# Changing the side chains of a minibinder against a Pseudomonas Orf172 domain protein

The target was a bacteriophage T5 Orf172 DNA-binding domain-containing protein from Pseudomonas, possibly just one domain of it. The site lay mainly on its C-terminal helices, where hydrophobic side chains were bordered by charged ones.

Target sequence: MPSWRRIGTLYVLSTGLYTADQVEIVKIGITTGPVDKRITQLYTTGVPFRFTVVSQLETTNYSKLEQALHCLLDRYRINKSREFFTAHCLKFLPDLIAIHRQIEEM

Starting minibinder, 89 residues: MRRRIIKKIAFSAFLLKAKGFDIDARKVFAVFLSVKGIELSPEELSEAFEEAWSDYRSSSSPEDVEAFLASDDDDDDFARALRRLLRNR

Modelled complex:
């Protein structure tokens, strides 16, 4: 890996879990390795379903992007100490990502 | 180039608000300026936000706003990334 820049992946995962209101719960996070390897790590005894990829994005500014998304989508967060959100956030996520892509290029 | 980036971030925040995003457009604007590493004083931020709003409100149609966001950019990736994310949902 070049010491001057690292590329990470922002991922959105389907959990197969739903709120009482029948809204899907998704995970929004980052990893510097393969997303499938991260999914395997998340598949622990307490997790009833292996998560599946909804979307992923490779970017160099992944930590700041994750922080921005968690800040702006906090209303959709299920538990403040966890990185899980109601799928309602997916309506706005593409626009937020598009802003980031514009910034990253410029 | 820096002024164009600032304006694009603001316009994107305005569009997001128009789509019903429940966060204040000024907050979206400030958050993404921070992501880009653009530091503005509170006065500069307010001035840039209001200037962009004036330009946005004077646009004659949603098509004009979309054209600005797409225009003058090597940034076919901006629209492409958005479409890709929507398709993968």
């Amino acid at each position: 890996m070049p010491s001057w820049r690292r590329i990470g992946t922002l991922y959105v995962l389907s959990t197969g879990l739903y709120t009482a209101d029948q809204v899907e719960i998704v995970k929004i996070g980052i990893t510097t390795g393969p997303v499938d390897k991260r999914i395997t790590q998340l598949y622990t005894t307490g997790v009833p379903f292996r998560f599946t990829v909804v979307s992923q994005l490779e970017t160099t500014n992944y930590s700041k992007l994750e922080q921005a998304l968690h800040c702006l989508l906090d209303r959709y967060r299920i538990n403040k100490s966890r990185e899980f959100f109601t799928a309602h956030c997916l309506k706005f996520l593409p626009d937020l990502i598009a802003i980031h892509r514009q910034i990253e290029e410029m | 180039m820096r002024r164009r980036i600032i304006k694009k971030i603001a316009f994107s925040a305005f569009l997001l608000k128009a789509k019903g995003f429940d966060i204040d457009a000024r907050k979206v604007f400030a958050v993404f300026l921070s992501v880009k590493g653009i530091e503005l004083s509170p006065e500069e931020l307010s001035e840039a936000f209001e200037e962009a709003w004036s330009d946005y409100r004077s646009s004659s149609s949603p098509e004009d706003v979309e054209a600005f966001l797409a225009s003058d950019d090597d940034d076919d990736d901006f629209a492409r990334a958005l479409r890709r994310l929507l398709r993968n949902r």

In the starting model, binder F21 and F32 rested against a target surface that included L72 and L96, while binder K19 and D22 formed salt bridges with target D95 and R75, respectively. All structures and binding effects described here were computed, not measured. Each trial altered the best design so far, called the reference.

## Trial 1: I9->H + D22->E

The binder with I9->H + D22->E ranked far lower than the starting design. In helix 1, I9 had touched target I103, while loop residue D22 had paired with target R75. The variant could not be placed reliably on the target, so its contacts offered no explanation. Both changes were dropped.

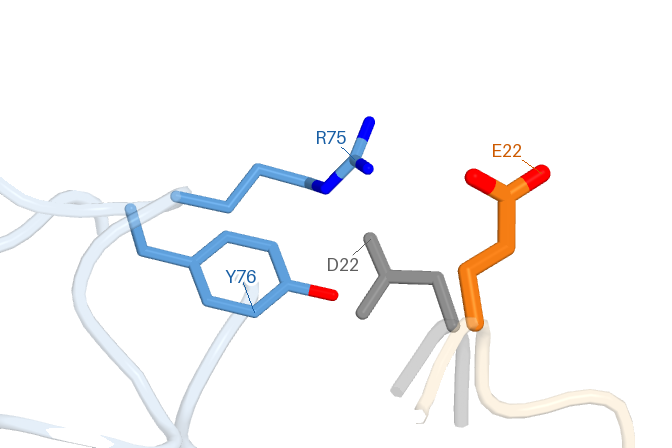
D22->E near target R75 and Y76, with the variant overlaid on the earlier pose, the old side chain gray, the new one orange and target residues blue. The close-ups each come from a single predicted structure, whose polar contacts are dashed; the discussion ignores those that don't recur across predictions.

## Trial 2: K8->L + A81->V

K8->L + A81->V came out ahead in the prediction and became the reference. Position 8 in helix 1 gave up its contact with target M106, whereas V81 in helix 5 reached target A98 and Q102, where alanine had made no lasting contact. Valine's extra methyl groups may have helped, but the pose also shifted, and neither change was tested alone.

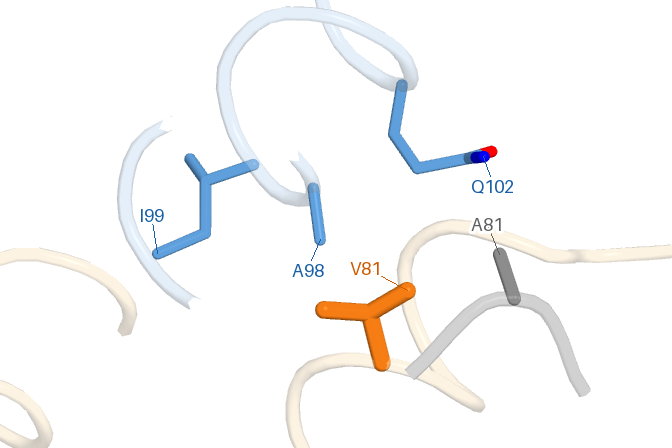
A81->V beside target A98, I99 and Q102, with the old binder overlaid on the new pose.

## Trial 3: V28->Y

V28->Y was predicted to bind more tightly and was carried forward. Both side chains lay against target L72 from helix 2. The differences appeared elsewhere: binder F21 and D22 gained contact with target Y76, while binder S12 and L16 lost hydrophobic contacts. The larger ring may have settled the binder in a position that favored its loop.

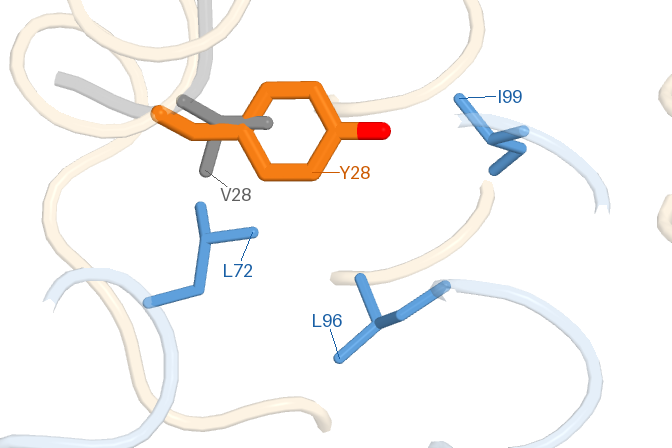
V28->Y with target L72, L96 and I99.

## Trial 4: F32->V + D77->T

F32->V + D77->T was predicted to be very damaging and was discarded. From helix 2, F32 had nestled among target L72, I99, H100 and I103, but valine only grazed L72 and I103. In helix 5, T77 formed a hydrogen bond to target Q102 in place of simple packing. Losing the large ring was the likelier cause, though it was not isolated.

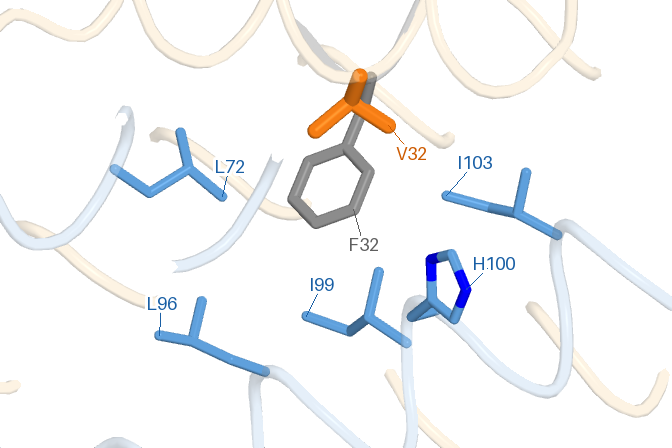
F32->V among target L72, L96, I99, H100 and I103.

## Trial 5: I9->V + K36->M

With I9->V + K36->M, the design fell far behind the reference in the prediction. The shorter V9 no longer held contact with target I103. In helix 2, M36 still touched that residue but lacked the amino group needed for lysine's hydrogen bonds to the target backbone at I103 and M106. Either loss could have mattered.

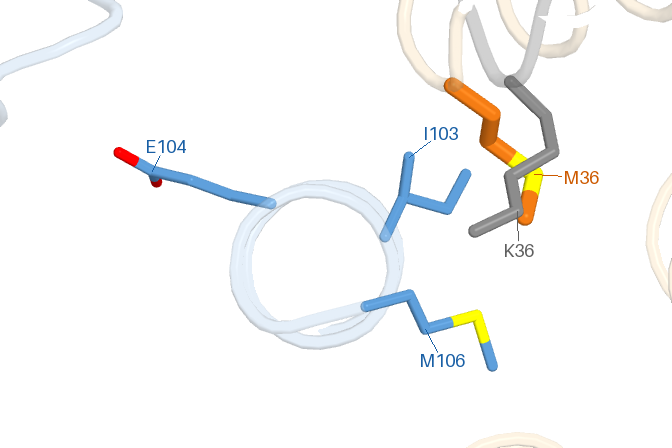
K36->M beside target I103, E104 and M106.

## Trial 6: S54->K

S54->K was predicted to be tolerated, ranking about level with the reference, and was not adopted. Neither serine nor lysine at this helix 3 position made sustained contact with the target, which probably explained why the added charge mattered little.

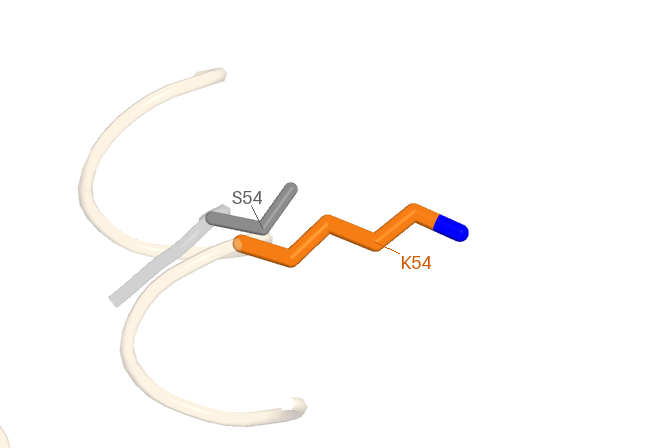
S54->K, with no target residue near enough to draw.

## Trial 7: I9->E + K36->L

The pair I9->E + K36->L ranked far lower and was set aside. No reliable pose emerged, so any explanation was tentative. Glutamate put a charge where binder I9 had met the hydrophobic target I103, and leucine could not supply the side-chain hydrogen bonds that binder K36 had made to the target backbone.

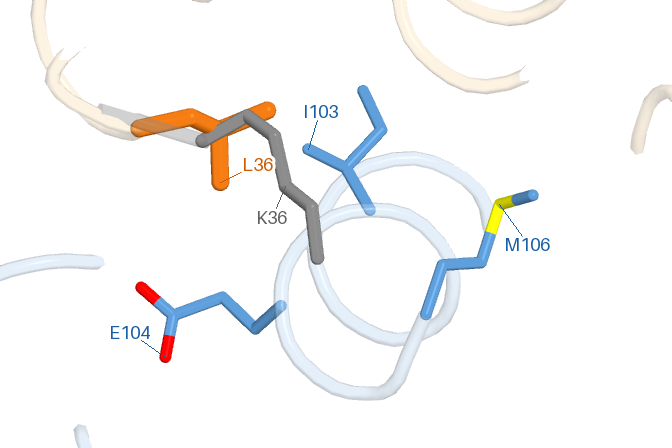
K36->L near target I103, E104 and M106, with the variant overlaid on the earlier pose.

## Trial 8: F21->A + K36->Q

Much weaker binding was predicted for F21->A + K36->Q, so the reference stood. The loop's F21 had spanned target L72, L73, Y76, F92 and L96, of which alanine reached only F92. Binder Q36 stayed against target I103 without lysine's hydrogen bonds to the backbone. Both an emptied hydrophobic pocket and the missing bonds were plausible causes.

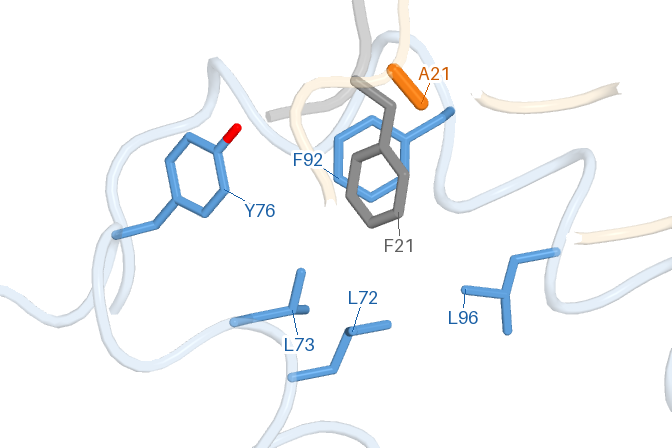
F21->A among target L72, L73, Y76, F92 and L96.

## Trial 9: F21->H + D77->F

F21->H + D77->F came out far behind in the prediction and was not kept. Binder H21 retained target F92 and hydrogen-bonded to D95, but lost the target's leucines and Y76. Binder F77 added target M106 to its contact with Q102. A smaller, polar ring seemed a poor match for the pocket, although the second change could have contributed.

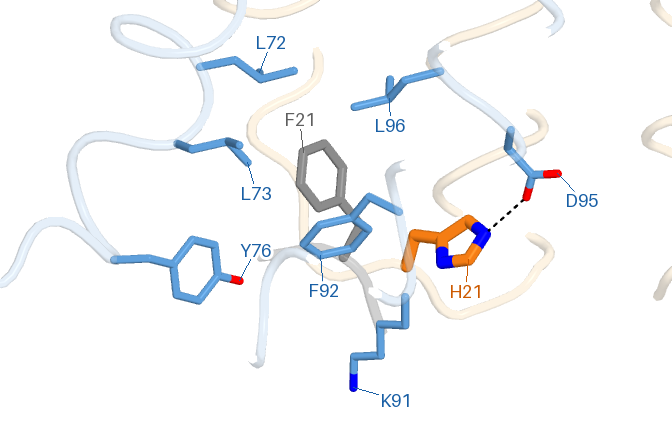
F21->H with target residues including L72, Y76, F92 and D95.

## Trial 10: V35->I

V35->I was predicted to bind worse, so valine stayed. From helix 2, it had touched target H100, I103 and E104, whereas isoleucine met only H100. Along the same helix, binder K27 lost its hydrogen bond to the backbone of target C71 and its salt bridge with D74. The extra carbon may have nudged a closely fitted helix out of place.

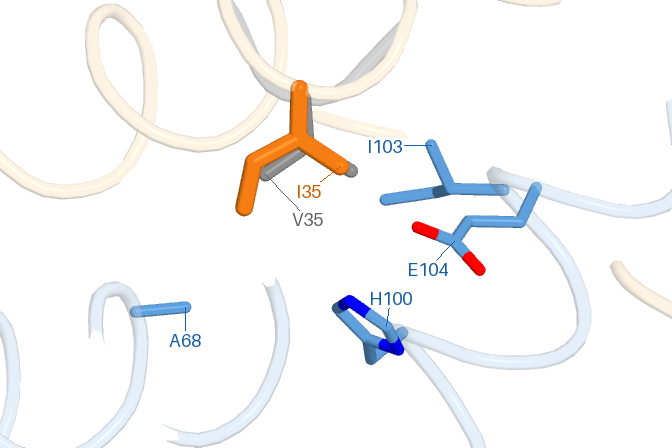
V35->I near target A68, H100, I103 and E104.

## Trial 11: S59->M + L85->I

S59->M + L85->I was predicted to be advantageous, and both changes entered the reference. Loop position 59 had no stable target contact before or after. In helix 5, I85 kept leucine's contact with target D95 and added I99, while binder V81 picked up target Q102. This suggested a closer fit for helix 5, without separating the two changes.

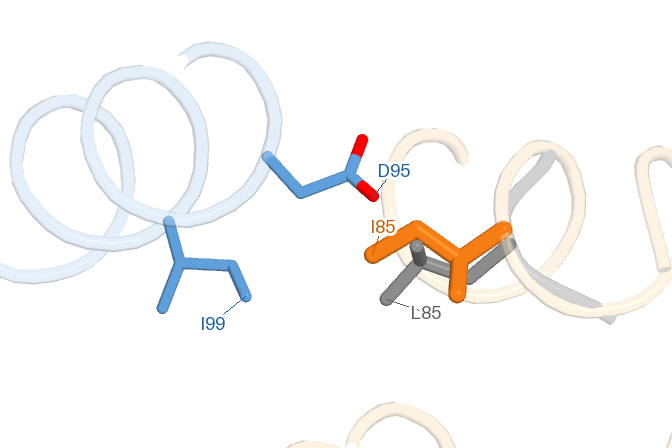
L85->I beside target D95 and I99.

## Trial 12: S12->M

On its own, S12->M ranked far lower and was rejected. Serine in helix 1 had only brushed target I99, and methionine packed against it. Although other contacts also formed, binder K19, F21 and D22 lost interactions with target K91, L72 and Y76, respectively. Added bulk here may have displaced the neighboring loop, costing more than the new packing gained.

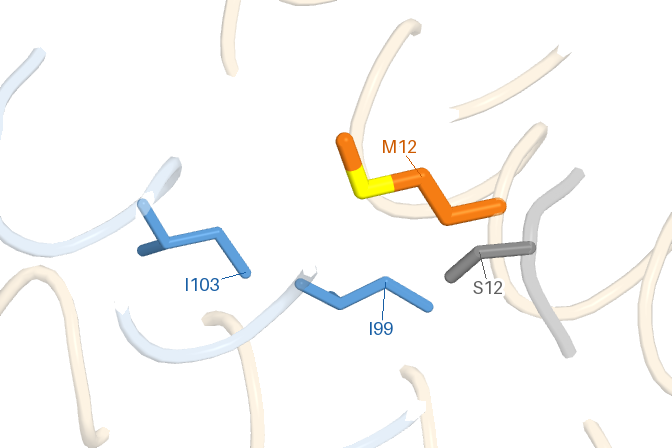
S12->M beside target I99 and I103.

## Trial 13: D22->W + D77->T

The D22->W + D77->T variant was predicted to bind more weakly than the reference. Binder W22 made a backbone hydrogen bond with target R75 but lost aspartate's salt bridge to it and the contacts with target Y76. Binder T77 again hydrogen-bonded to target Q102. Removing a negative charge beside arginine was a plausible cost, though not separately tested.

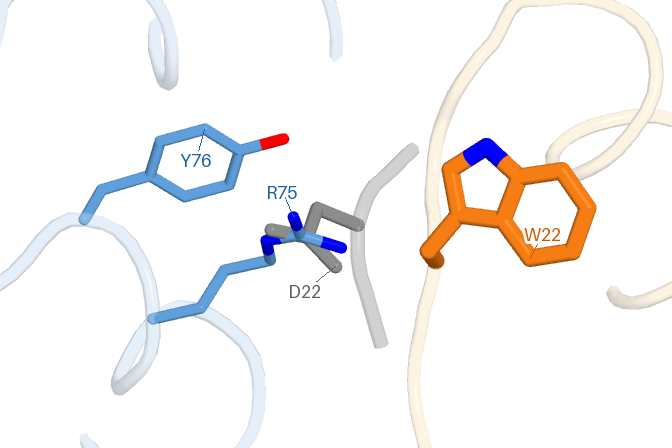
D22->W next to target R75 and Y76.

## Trial 14: D22->S + L82->E

D22->S + L82->E ranked lower, leaving the reference in place. Like tryptophan, binder S22 made only a backbone hydrogen bond with target R75. In helix 5, E82 lost leucine's contact with target I99, a hydrophobic partner ill suited to a carboxylate. The decline could have come from either position or both.

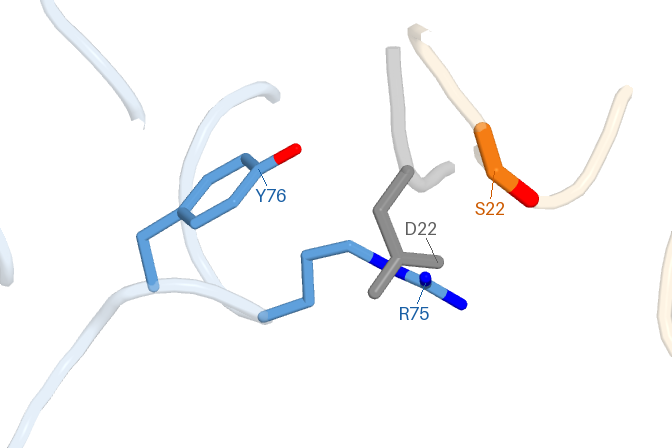
D22->S next to target R75 and Y76.

## Trial 15: F32->Y + I85->F

Predicted binding was far worse with F32->Y + I85->F, and neither change was retained. Binder Y32 gained a hydrogen bond to target H100 and binder F85 still touched target D95, but both lost target I99. The added hydroxyl, the bulkier residue in helix 5, or both may have disturbed the packing around that isoleucine.

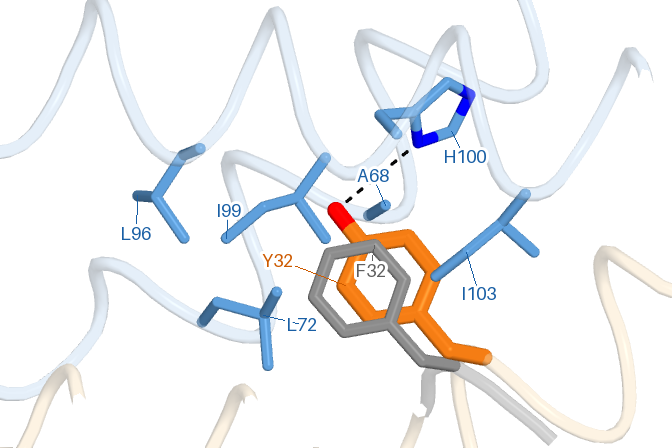
F32->Y with target residues including L72, I99, H100 and I103.

## Trial 16: S12->T + I85->T

S12->T + I85->T finished far behind the reference in the prediction. Binder T12 settled against target I99, while the smaller, more polar T85 lost that residue and scarcely reached target D95. As with methionine at position 12, interactions with target K91 and Y76 disappeared. Crowding there and poorer packing at position 85 were both possible.

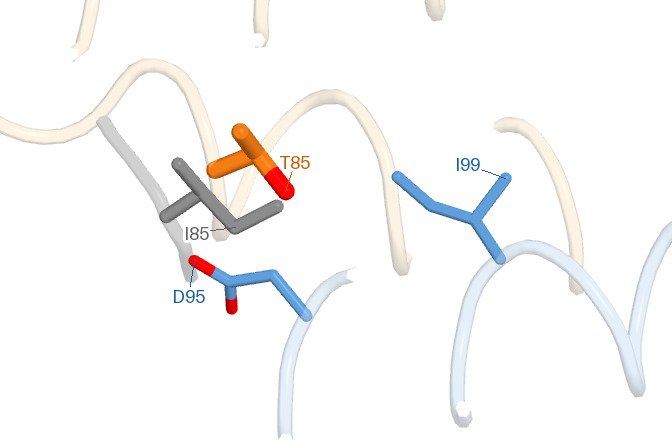
I85->T beside target D95 and I99.

## Trial 17: Y28->V

The reversal Y28->V ranked lower, so tyrosine remained. Valine still touched target L72, but among other shifts, binder F21 lost the contact with target Y76 that had appeared in trial 3. This supported the inference that tyrosine helped indirectly, by influencing how the loop sat.

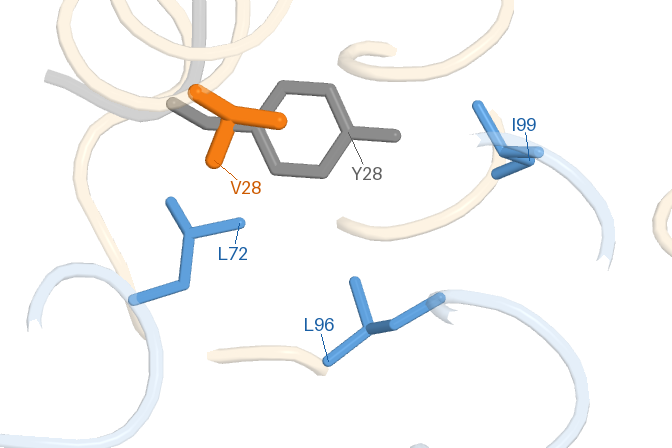
Y28->V with target L72, L96 and I99.

## Trial 18: K19->T

K19->T left predicted binding about the same and was not taken up. In helix 1, threonine preserved the backbone hydrogen bond with target K91 but gave up the salt bridge with D95, and helix 5 lost some packing. That charge pair apparently contributed little, as is common when water competes for both partners.

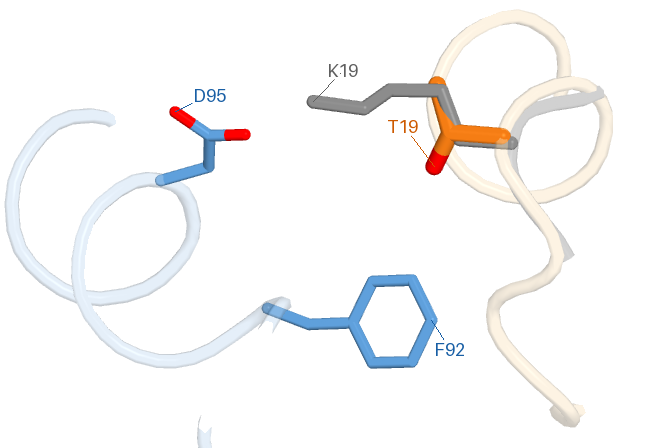
K19->T near target F92 and D95.

## The resulting design

The best design came from trial 11 and carried K8->L + V28->Y + S59->M + A81->V + L85->I. It ranked far higher than the start, and its interface was predicted with confidence.

Final sequence: MRRRIIKLIAFSAFLLKAKGFDIDARKYFAVFLSVKGIELSPEELSEAFEEAWSDYRSMSSPEDVEAFLASDDDDDDFARVLRRILRNR

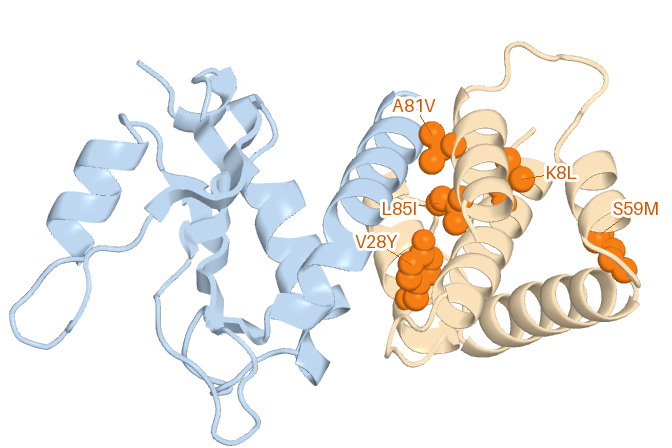
The final complex, with the target pale blue, the binder pale orange and side chains that differ from the start as orange spheres.

## What this target wants from a binder

The predictions favored phenylalanine at binder positions 21 and 32, the first among target L72, L73, Y76, F92 and L96, the second among target L72, I99, H100 and I103. Their replacements all ranked far lower, though always alongside another change. Single changes supported tyrosine over valine at binder position 28, and small side chains at 12 and 35. Further hydrophobic packing came from binder I9 on target I103, and from binder F78, V81, L82 and I85 along the target helix bearing I99.

At the edges, the favored designs kept an acidic binder D22 beside target R75, binder K27 beside target C71 and D74, and binder K36 donating a hydrogen bond to the target's C-terminal backbone. The salt bridge from binder K19 appeared dispensable.

The predictions argued against enlarging binder S12 or V35 and, less directly, against shrinking the hydrophobic contact residues or making them polar. A new hydrogen bond or contact often came with a lower rank when established interactions were lost along the way.